Editing a minibinder against a Nocardia carrier domain

The target was a carrier domain-containing protein from Nocardia.

Target sequence: MVQERIWGIVGQVCGAGYTEPAANFYELGGDSLLAGELMSALRKEFGVEVPMNLLFEAPDMGTFVNDAVLLVDSPRA

Starting binder sequence: SKAWEKVRKNAKEAEKELEEILKEIGLENLSQDARDYLQAMIIDIMYKALLGVKNIEINLPEELKEIGEKIREHPKFKKFVEEVINQ

Here is the predicted structure of the unmutated complex.
């Protein structure tokens, strides 16, 4: 459910092509502005901090989304 | 992608370089949102430089464009990108 919500936001903000788990955000044509908009949307939807480096350290969109799910589902530090 | 793997490995150091540059140019009080956009800019430039793109165009919110150009032209940034390319 959280995973589906996050993928939904990726598709809404970035476009359906960005919902490909094996693809990398920048290889799909993402840029700095779109990255900021995606993080803003996730923070607003879930009320948690999603660090920008989560996107940059992930090898692909699938890994990024899985890591974001863990942040949303994690107890506070 | 080999280029993306290099980016991933240098992302934390890129963040460190950004913070040092901001301190040197007197902008250490920027919001976290501004820092996030500027970090994304650095990553974008680094990735495209690794791919051999010559005229790297980046998008930033209007209020950050001048700051982005200062960082892009900063000697520490240029040195950092060159070091990553030559790894």
């Amino acid at each position: 459910m959280v995973q589906e919500r996050i993928w939904g936001i990726v598709g809404q903000v970035c476009g359906a092509g960005y919902t490909e788990p094996a693809a990398n955000f920048y290889e799909l044509g993402g840029d700095s502005l779109l990255a900021g908009e995606l993080m803003s949307a996730l923070r607003k939807e879930f009320g948690v901090e999603v660090p920008m480096n989560l996107l940059f350290e992930a090898p692909d969109m699938g890994t990024f989304v899985n890591d974001a799910v863990l942040l949303v589902d994690s107890p506070r530090a | 992608s080999k280029a993306w793997e290099k980016v991933r490995k240098n992302a934390k150091e890129a963040e460190k370089e950004l913070e040092e540059i901001l301190k040197e140019i007197g902008l250490e009080n920027l919001s976290q949102d501004a820092r996030d956009y500027l970090q994304a800019m650095i990553i974008d430039i680094m990735y495209k430089a690794l791919l051999g793109v010559k005229n790297i165009e980046i998008n930033l919110p209007e209020e950050l464009k001048e700051i982005g150009e200062k960082i892009r032209e900063h000697p520490k940034f240029k040195k950092f990108v060159e070091e990553v390319i030559n790894q």

All structures and binding outcomes described here were computed, and none was measured.

The first round changed binder glutamate 24 to aspartate and alanine 40 to serine, and the variant ranked higher than the start. Binder position 24 had no steady target contact either way. In helix 2, Ala40 had rested against target Ser32 and Phe56, with a backbone hydrogen bond to Ser32. Ser40 hydrogen-bonded to both target Tyr26 and Ser32. A small hydroxyl plausibly suits these polar neighbors, although neither edit was tested alone and binder Asp36 lost its salt bridge to target Arg43. This design became the incumbent.

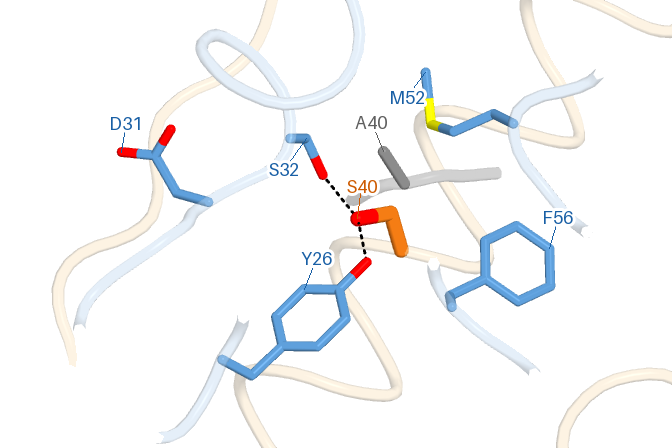
Alanine 40 to serine near target Tyr26, Ser32 and Phe56, with the old side chain gray, the new one orange and target residues blue. The close-ups each come from a single predicted structure, whose polar contacts are dashed; some don't hold up in repeat predictions, and the text doesn't count them.

Round two changed tyrosine 47 to phenylalanine and proline 61 to aspartate, and ranked far lower than the incumbent. Phe47 kept the packing against target Tyr26 and Glu27, but Asp61 only grazed target Leu33, where the loop proline had packed. Placing a charge beside that leucine may have been costly.

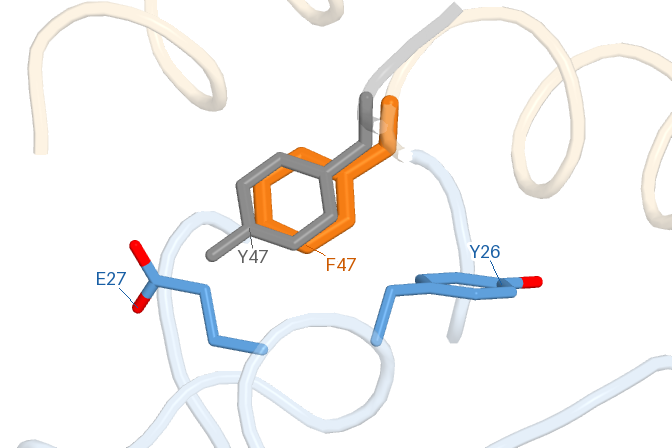
Tyrosine 47 to phenylalanine beside target Tyr26 and Glu27.

Next came aspartate 36 to methionine and methionine 41 to serine, whose predicted effect was negative. Met36 added target Asn53 to existing contacts with Met52 and Phe56. However, binder positions 37, 40 and 41 lost their hydrogen bonds to target Ser32, which the extra packing apparently could not offset.

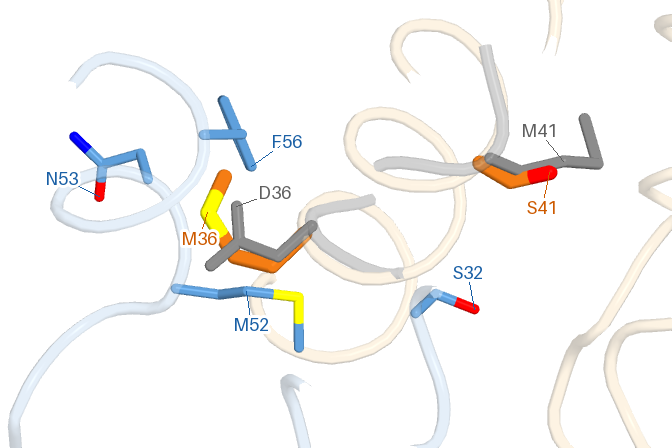
Aspartate 36 to methionine and methionine 41 to serine, with target Ser32, Met52, Asn53 and Phe56.

In round four, arginine 8 to isoleucine with glutamine 39 to leucine was strongly disfavored by the calculation. Arg8 had lain against target Pro59, and Gln39 against target Phe56. Although both replacements were hydrophobic, the variant could not be placed reliably on the target, leaving the cause unclear.

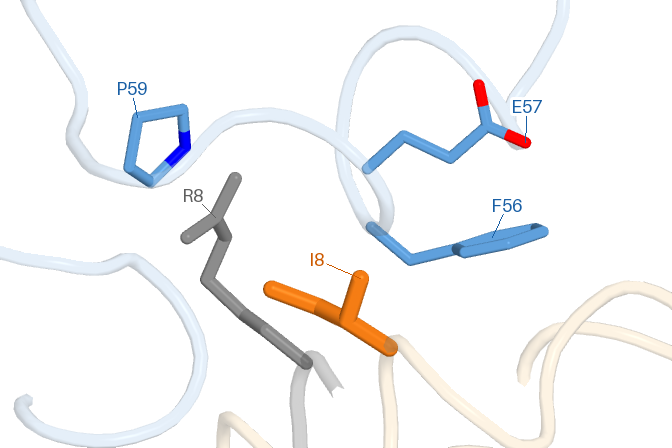
Arginine 8 to isoleucine near target Phe56, Glu57 and Pro59.

Round five paired tyrosine 37 to leucine with serine 40 to glutamine and was predicted to be highly deleterious. No dependable complex emerged. Tyr37 had covered target Ser32, Gly36 and Met52. Leucine may not replace that broad ring, and glutamine may be too long for the space Ser40 occupied.

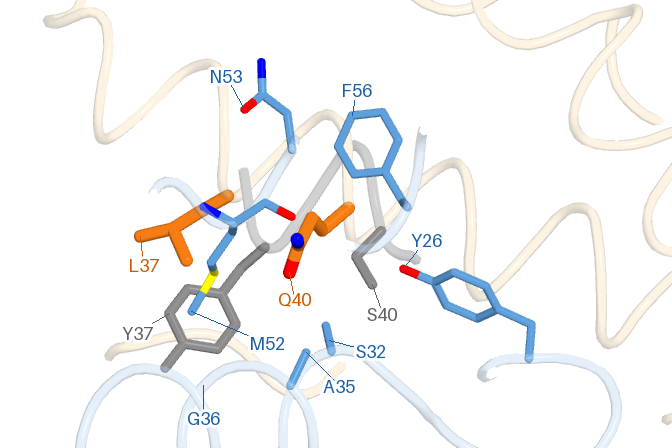
Tyrosine 37 to leucine and serine 40 to glutamine, with target Tyr26, Ser32, Gly36 and Met52.

Tyrosine 37 to alanine and tyrosine 47 to glutamate, in round six, were computed to be very unfavorable. The binding geometry became uncertain. The edits stripped helix 2 of rings that had met target Gly36 and Met52 at one end and Tyr26 and Glu27 at the other. Glu47 might also repel target Glu27.

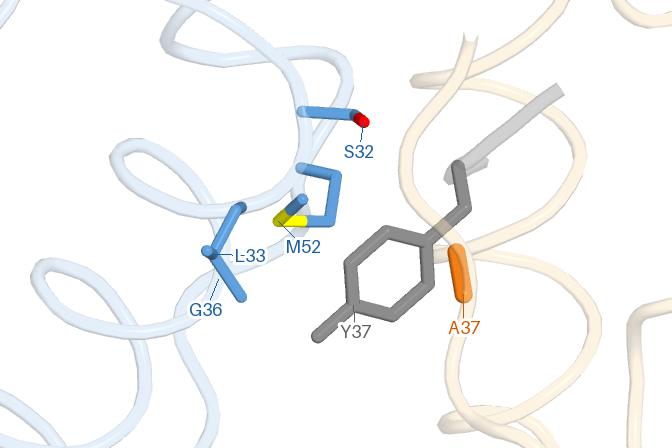
Tyrosine 37 to alanine near target Ser32, Gly36 and Met52.

Round seven tried glutamine 39 to leucine with asparagine 59 to aspartate, and ranked lower. Leu39 reached target Met52 as well as Phe56. In the binder loop, Asp59 still touched target Leu33 but lost the asparagine's hydrogen bond to target Asp31. An amide can donate to that carboxylate, whereas another carboxylate would probably repel it.

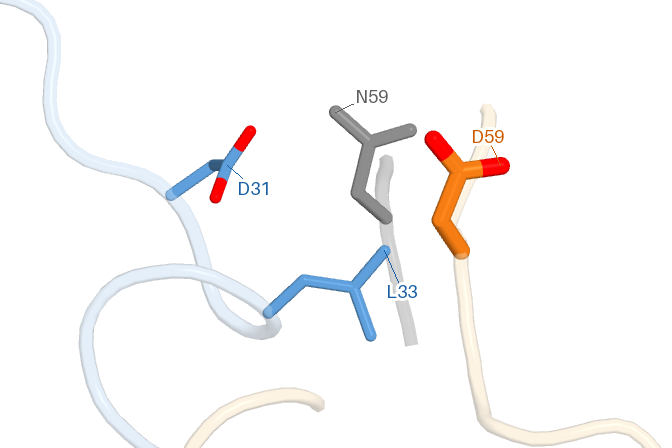
Asparagine 59 to aspartate beside target Asp31 and Leu33.

For round eight, arginine 8 to lysine with leucine 60 to phenylalanine, the predicted effect was strongly negative. Arg8 had contacted target Pro59, while Leu60 only skimmed target Ser32 and Leu33. A bulkier residue might disturb the binder loop, but there was no credible bound arrangement to inspect.

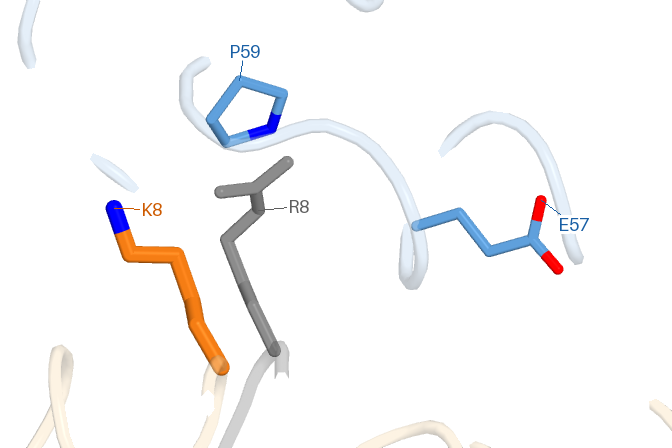
Arginine 8 to lysine near target Glu57 and Pro59.

Round nine combined tyrosine 47 to asparagine with leucine 60 to tryptophan and ranked far lower. Again the binder's placement was unresolved. Asparagine removed the ring that had met target Tyr26 and Glu27, and tryptophan put still more bulk in the loop. Either could have been responsible.

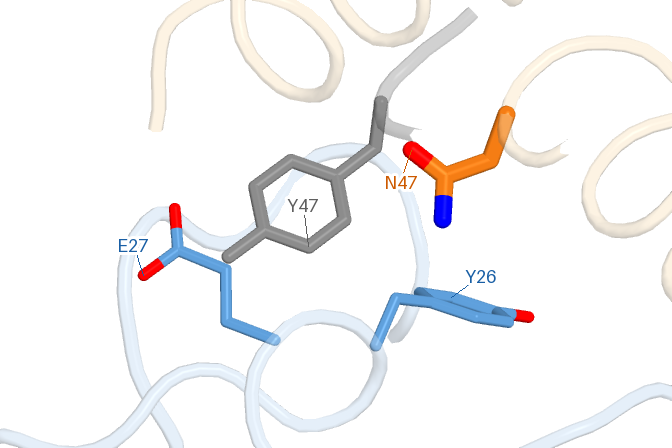
Tyrosine 47 to asparagine beside target Tyr26 and Glu27.

Serine 1 to histidine and tyrosine 37 to phenylalanine followed in round ten, and the calculation strongly disfavored them. His1 lost the serine's hydrogen bond to target Glu27, while Phe37 retained the tyrosine's contacts. The damage may have been indirect: binder Ser40 and Met41 lost their bonds to target Ser32, and binder Asp33 came near the like-charged target Glu49.

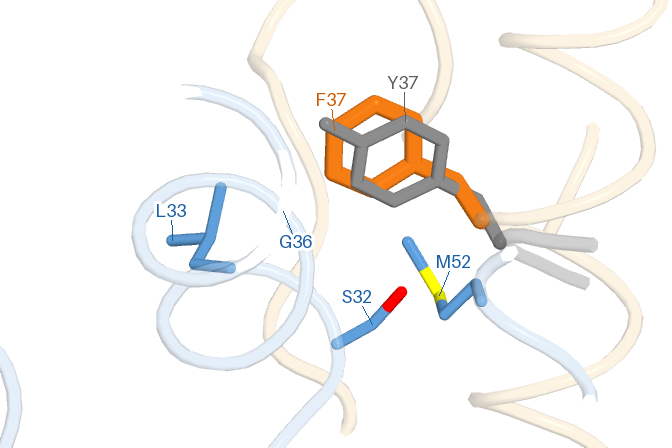
Tyrosine 37 to phenylalanine with target Ser32, Gly36 and Met52.

Round eleven, tyrosine 37 to arginine with methionine 41 to glutamine, was predicted to be deleterious. Arg37 kept the backbone hydrogen bond to target Ser32 and the contact with Met52, but no longer packed against Ser32 or Gly36, suggesting that a flexible chain only partly replaces a ring. Binder positions 40 and 41 also lost their bonds to Ser32.

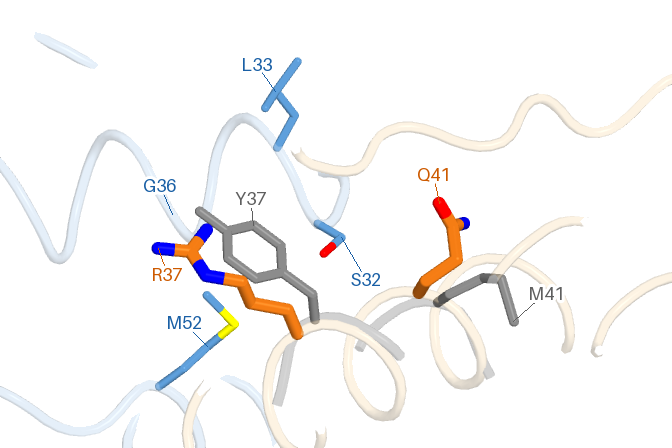
Tyrosine 37 to arginine and methionine 41 to glutamine, near target Ser32, Gly36 and Met52.

Round twelve changed serine 40 to alanine and isoleucine 43 to methionine, a pair computed to be very unfavorable. Ala40 touched target Ser32 and Phe56 but lacked the serine's hydrogen bonds. Ile43 had packed against target Tyr26 and Phe56, whereas Met43 found no stable partner. Both edits thus withdrew contacts from Tyr26, a plausible cause.

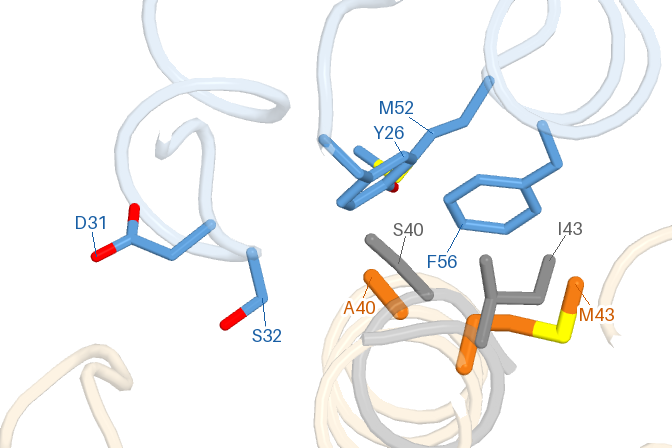
Serine 40 to alanine and isoleucine 43 to methionine, with target Tyr26, Ser32 and Phe56.

With arginine 8 to leucine and aspartate 36 to serine, round thirteen ranked lower. Leu8 touched target Glu57 as well as Pro59, while the shorter Ser36 kept target Met52 but lost Phe56. Binder Ser40 and Met41 again gave up their bonds to target Ser32, which may have outweighed the added packing.

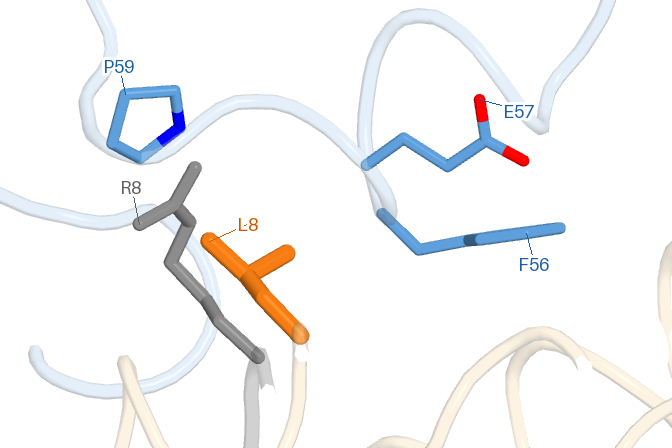
Arginine 8 to leucine near target Phe56, Glu57 and Pro59.

Round fourteen, serine 1 to asparagine with arginine 8 to lysine, was predicted to be beneficial. The edited residues' own contacts do not explain this: Asn1 lost the hydrogen bond to target Glu27, and Lys8 left target Pro59. Packing gained elsewhere may have helped, as binder Trp4 met target Ala58, binder Ser40 met target Phe56, and binder Tyr47 met target Asn24. Both edits were carried into the new incumbent. Since lysine was tolerated here, Phe60 became the likelier culprit in round eight.

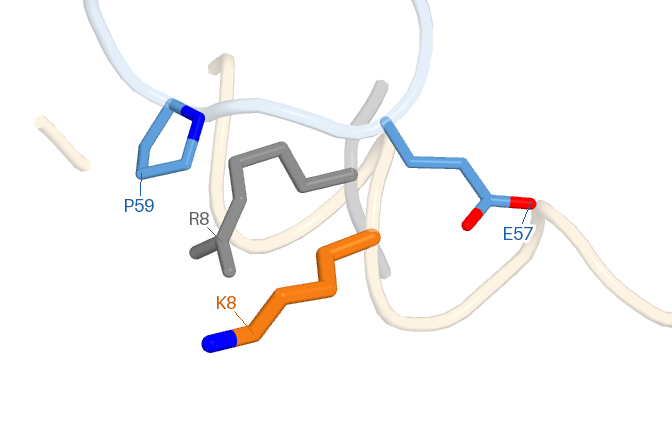
Arginine 8 to lysine alongside target Glu57 and Pro59.

Tyrosine 37 to phenylalanine with serine 40 to alanine, in round fifteen, ranked far lower than the new incumbent. Phe37 stayed on target Gly36 but shifted from Ser32 and Met52 to target Leu33 and Glu37. Ala40 made no hydrogen bond to target Tyr26 or Ser32. Removing both hydroxyls appeared to reseat the helix, and a new salt bridge from binder Asp33 to target Arg43 did not compensate.

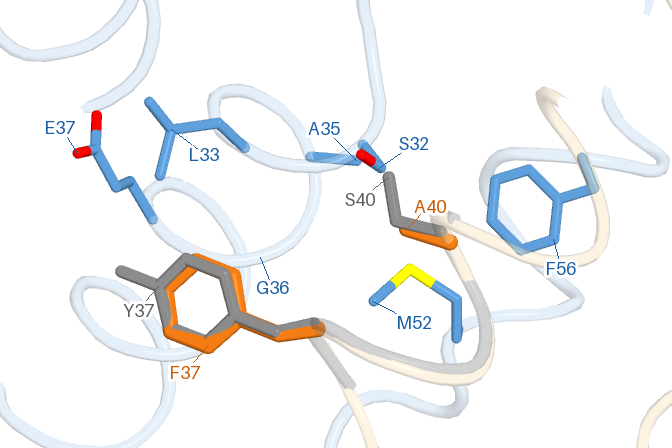
Tyrosine 37 to phenylalanine and serine 40 to alanine near target Ser32, Leu33, Gly36 and Met52, with the old binder laid onto the new pose.

In round sixteen, isoleucine 45 to alanine and leucine 60 to valine had a strongly negative predicted effect. Neither position engaged the target appreciably before or after, yet binder Ser40 and Met41 lost their bonds to target Ser32. The smaller side chains may have loosened the binder's internal packing.

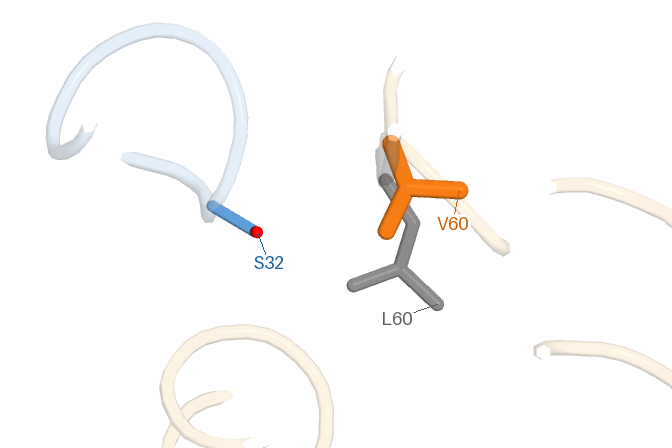
Leucine 60 to valine near target Ser32.

Round seventeen introduced serine 40 to tryptophan and aspartate 44 to tryptophan, and was heavily disfavored by the calculation. No trustworthy complex was found. Both original residues had sat against target Tyr26, where such large rings probably could not fit, and the hydroxyl of Ser40 was gone.

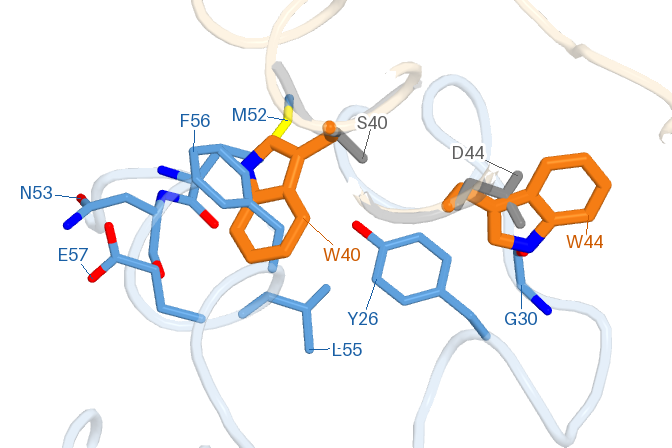
Serine 40 to tryptophan and aspartate 44 to tryptophan near target Tyr26, Met52 and Phe56, with the variant laid onto the earlier design's pose.

Isoleucine 43 to serine with aspartate 44 to isoleucine, in round eighteen, was computed to be highly unfavorable. Both original residues had packed against target Tyr26, and the variant had no well-defined placement. Exchanging the hydrophobic and polar character of these neighbors may have spoiled the fit around that ring.

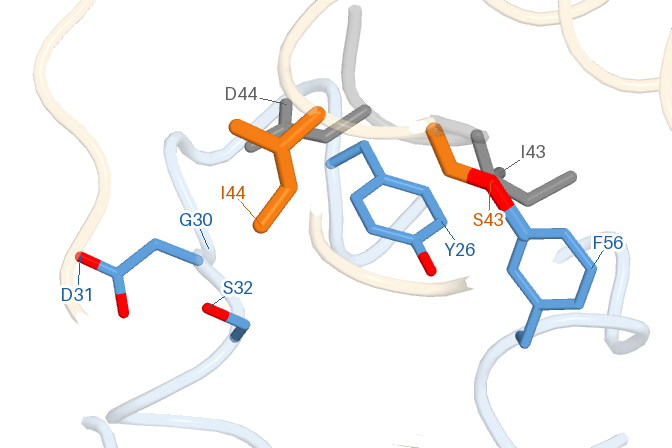
Isoleucine 43 to serine and aspartate 44 to isoleucine, with target Tyr26, Ser32 and Phe56.

The best design overall came from round fourteen and ranked far higher than the start. It carried serine 1 to asparagine, arginine 8 to lysine, glutamate 24 to aspartate and alanine 40 to serine.

Final binder sequence: NKAWEKVKKNAKEAEKELEEILKDIGLENLSQDARDYLQSMIIDIMYKALLGVKNIEINLPEELKEIGEKIREHPKFKKFVEEVINQ

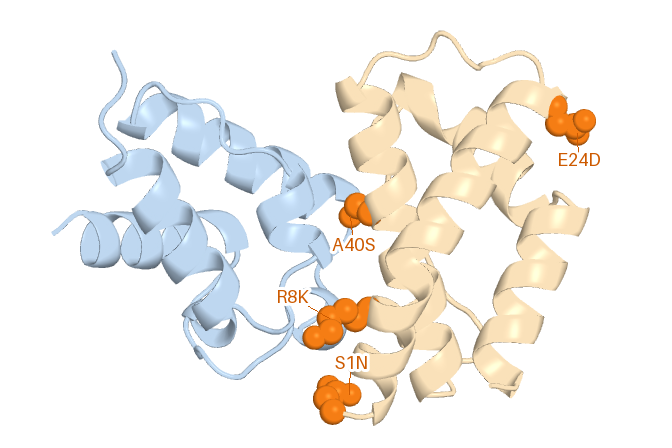
The final complex, with the target pale blue, the binder pale orange and side chains that differ from the start as orange spheres.

The predictions favored a binder whose second helix lay across target Tyr26, Ser32, Met52 and Phe56, although paired edits make each positional preference an inference. At the center they favored a small hydroxyl at binder position 40, bonding to target Tyr26 and Ser32, with binder Tyr37 and Met41 adding backbone hydrogen bonds to Ser32. Around it they favored tyrosines at 37 and 47, a branched hydrophobic residue at 43, and the polar Asp36, Gln39 and Asp44. On the flanks, binder Trp4 covered target Ala58 and Pro59, the amide of binder Asn59 bonded to target Asp31, and binder Pro61 rested on target Leu33.

The calculations disfavored variants with bulk or a return to alanine at binder position 40, acidic residues at 59 or 61, or resized side chains at 45 and 60. The most frequent warning was the loss of hydrogen bonds to target Ser32, which new contacts elsewhere did not make up for.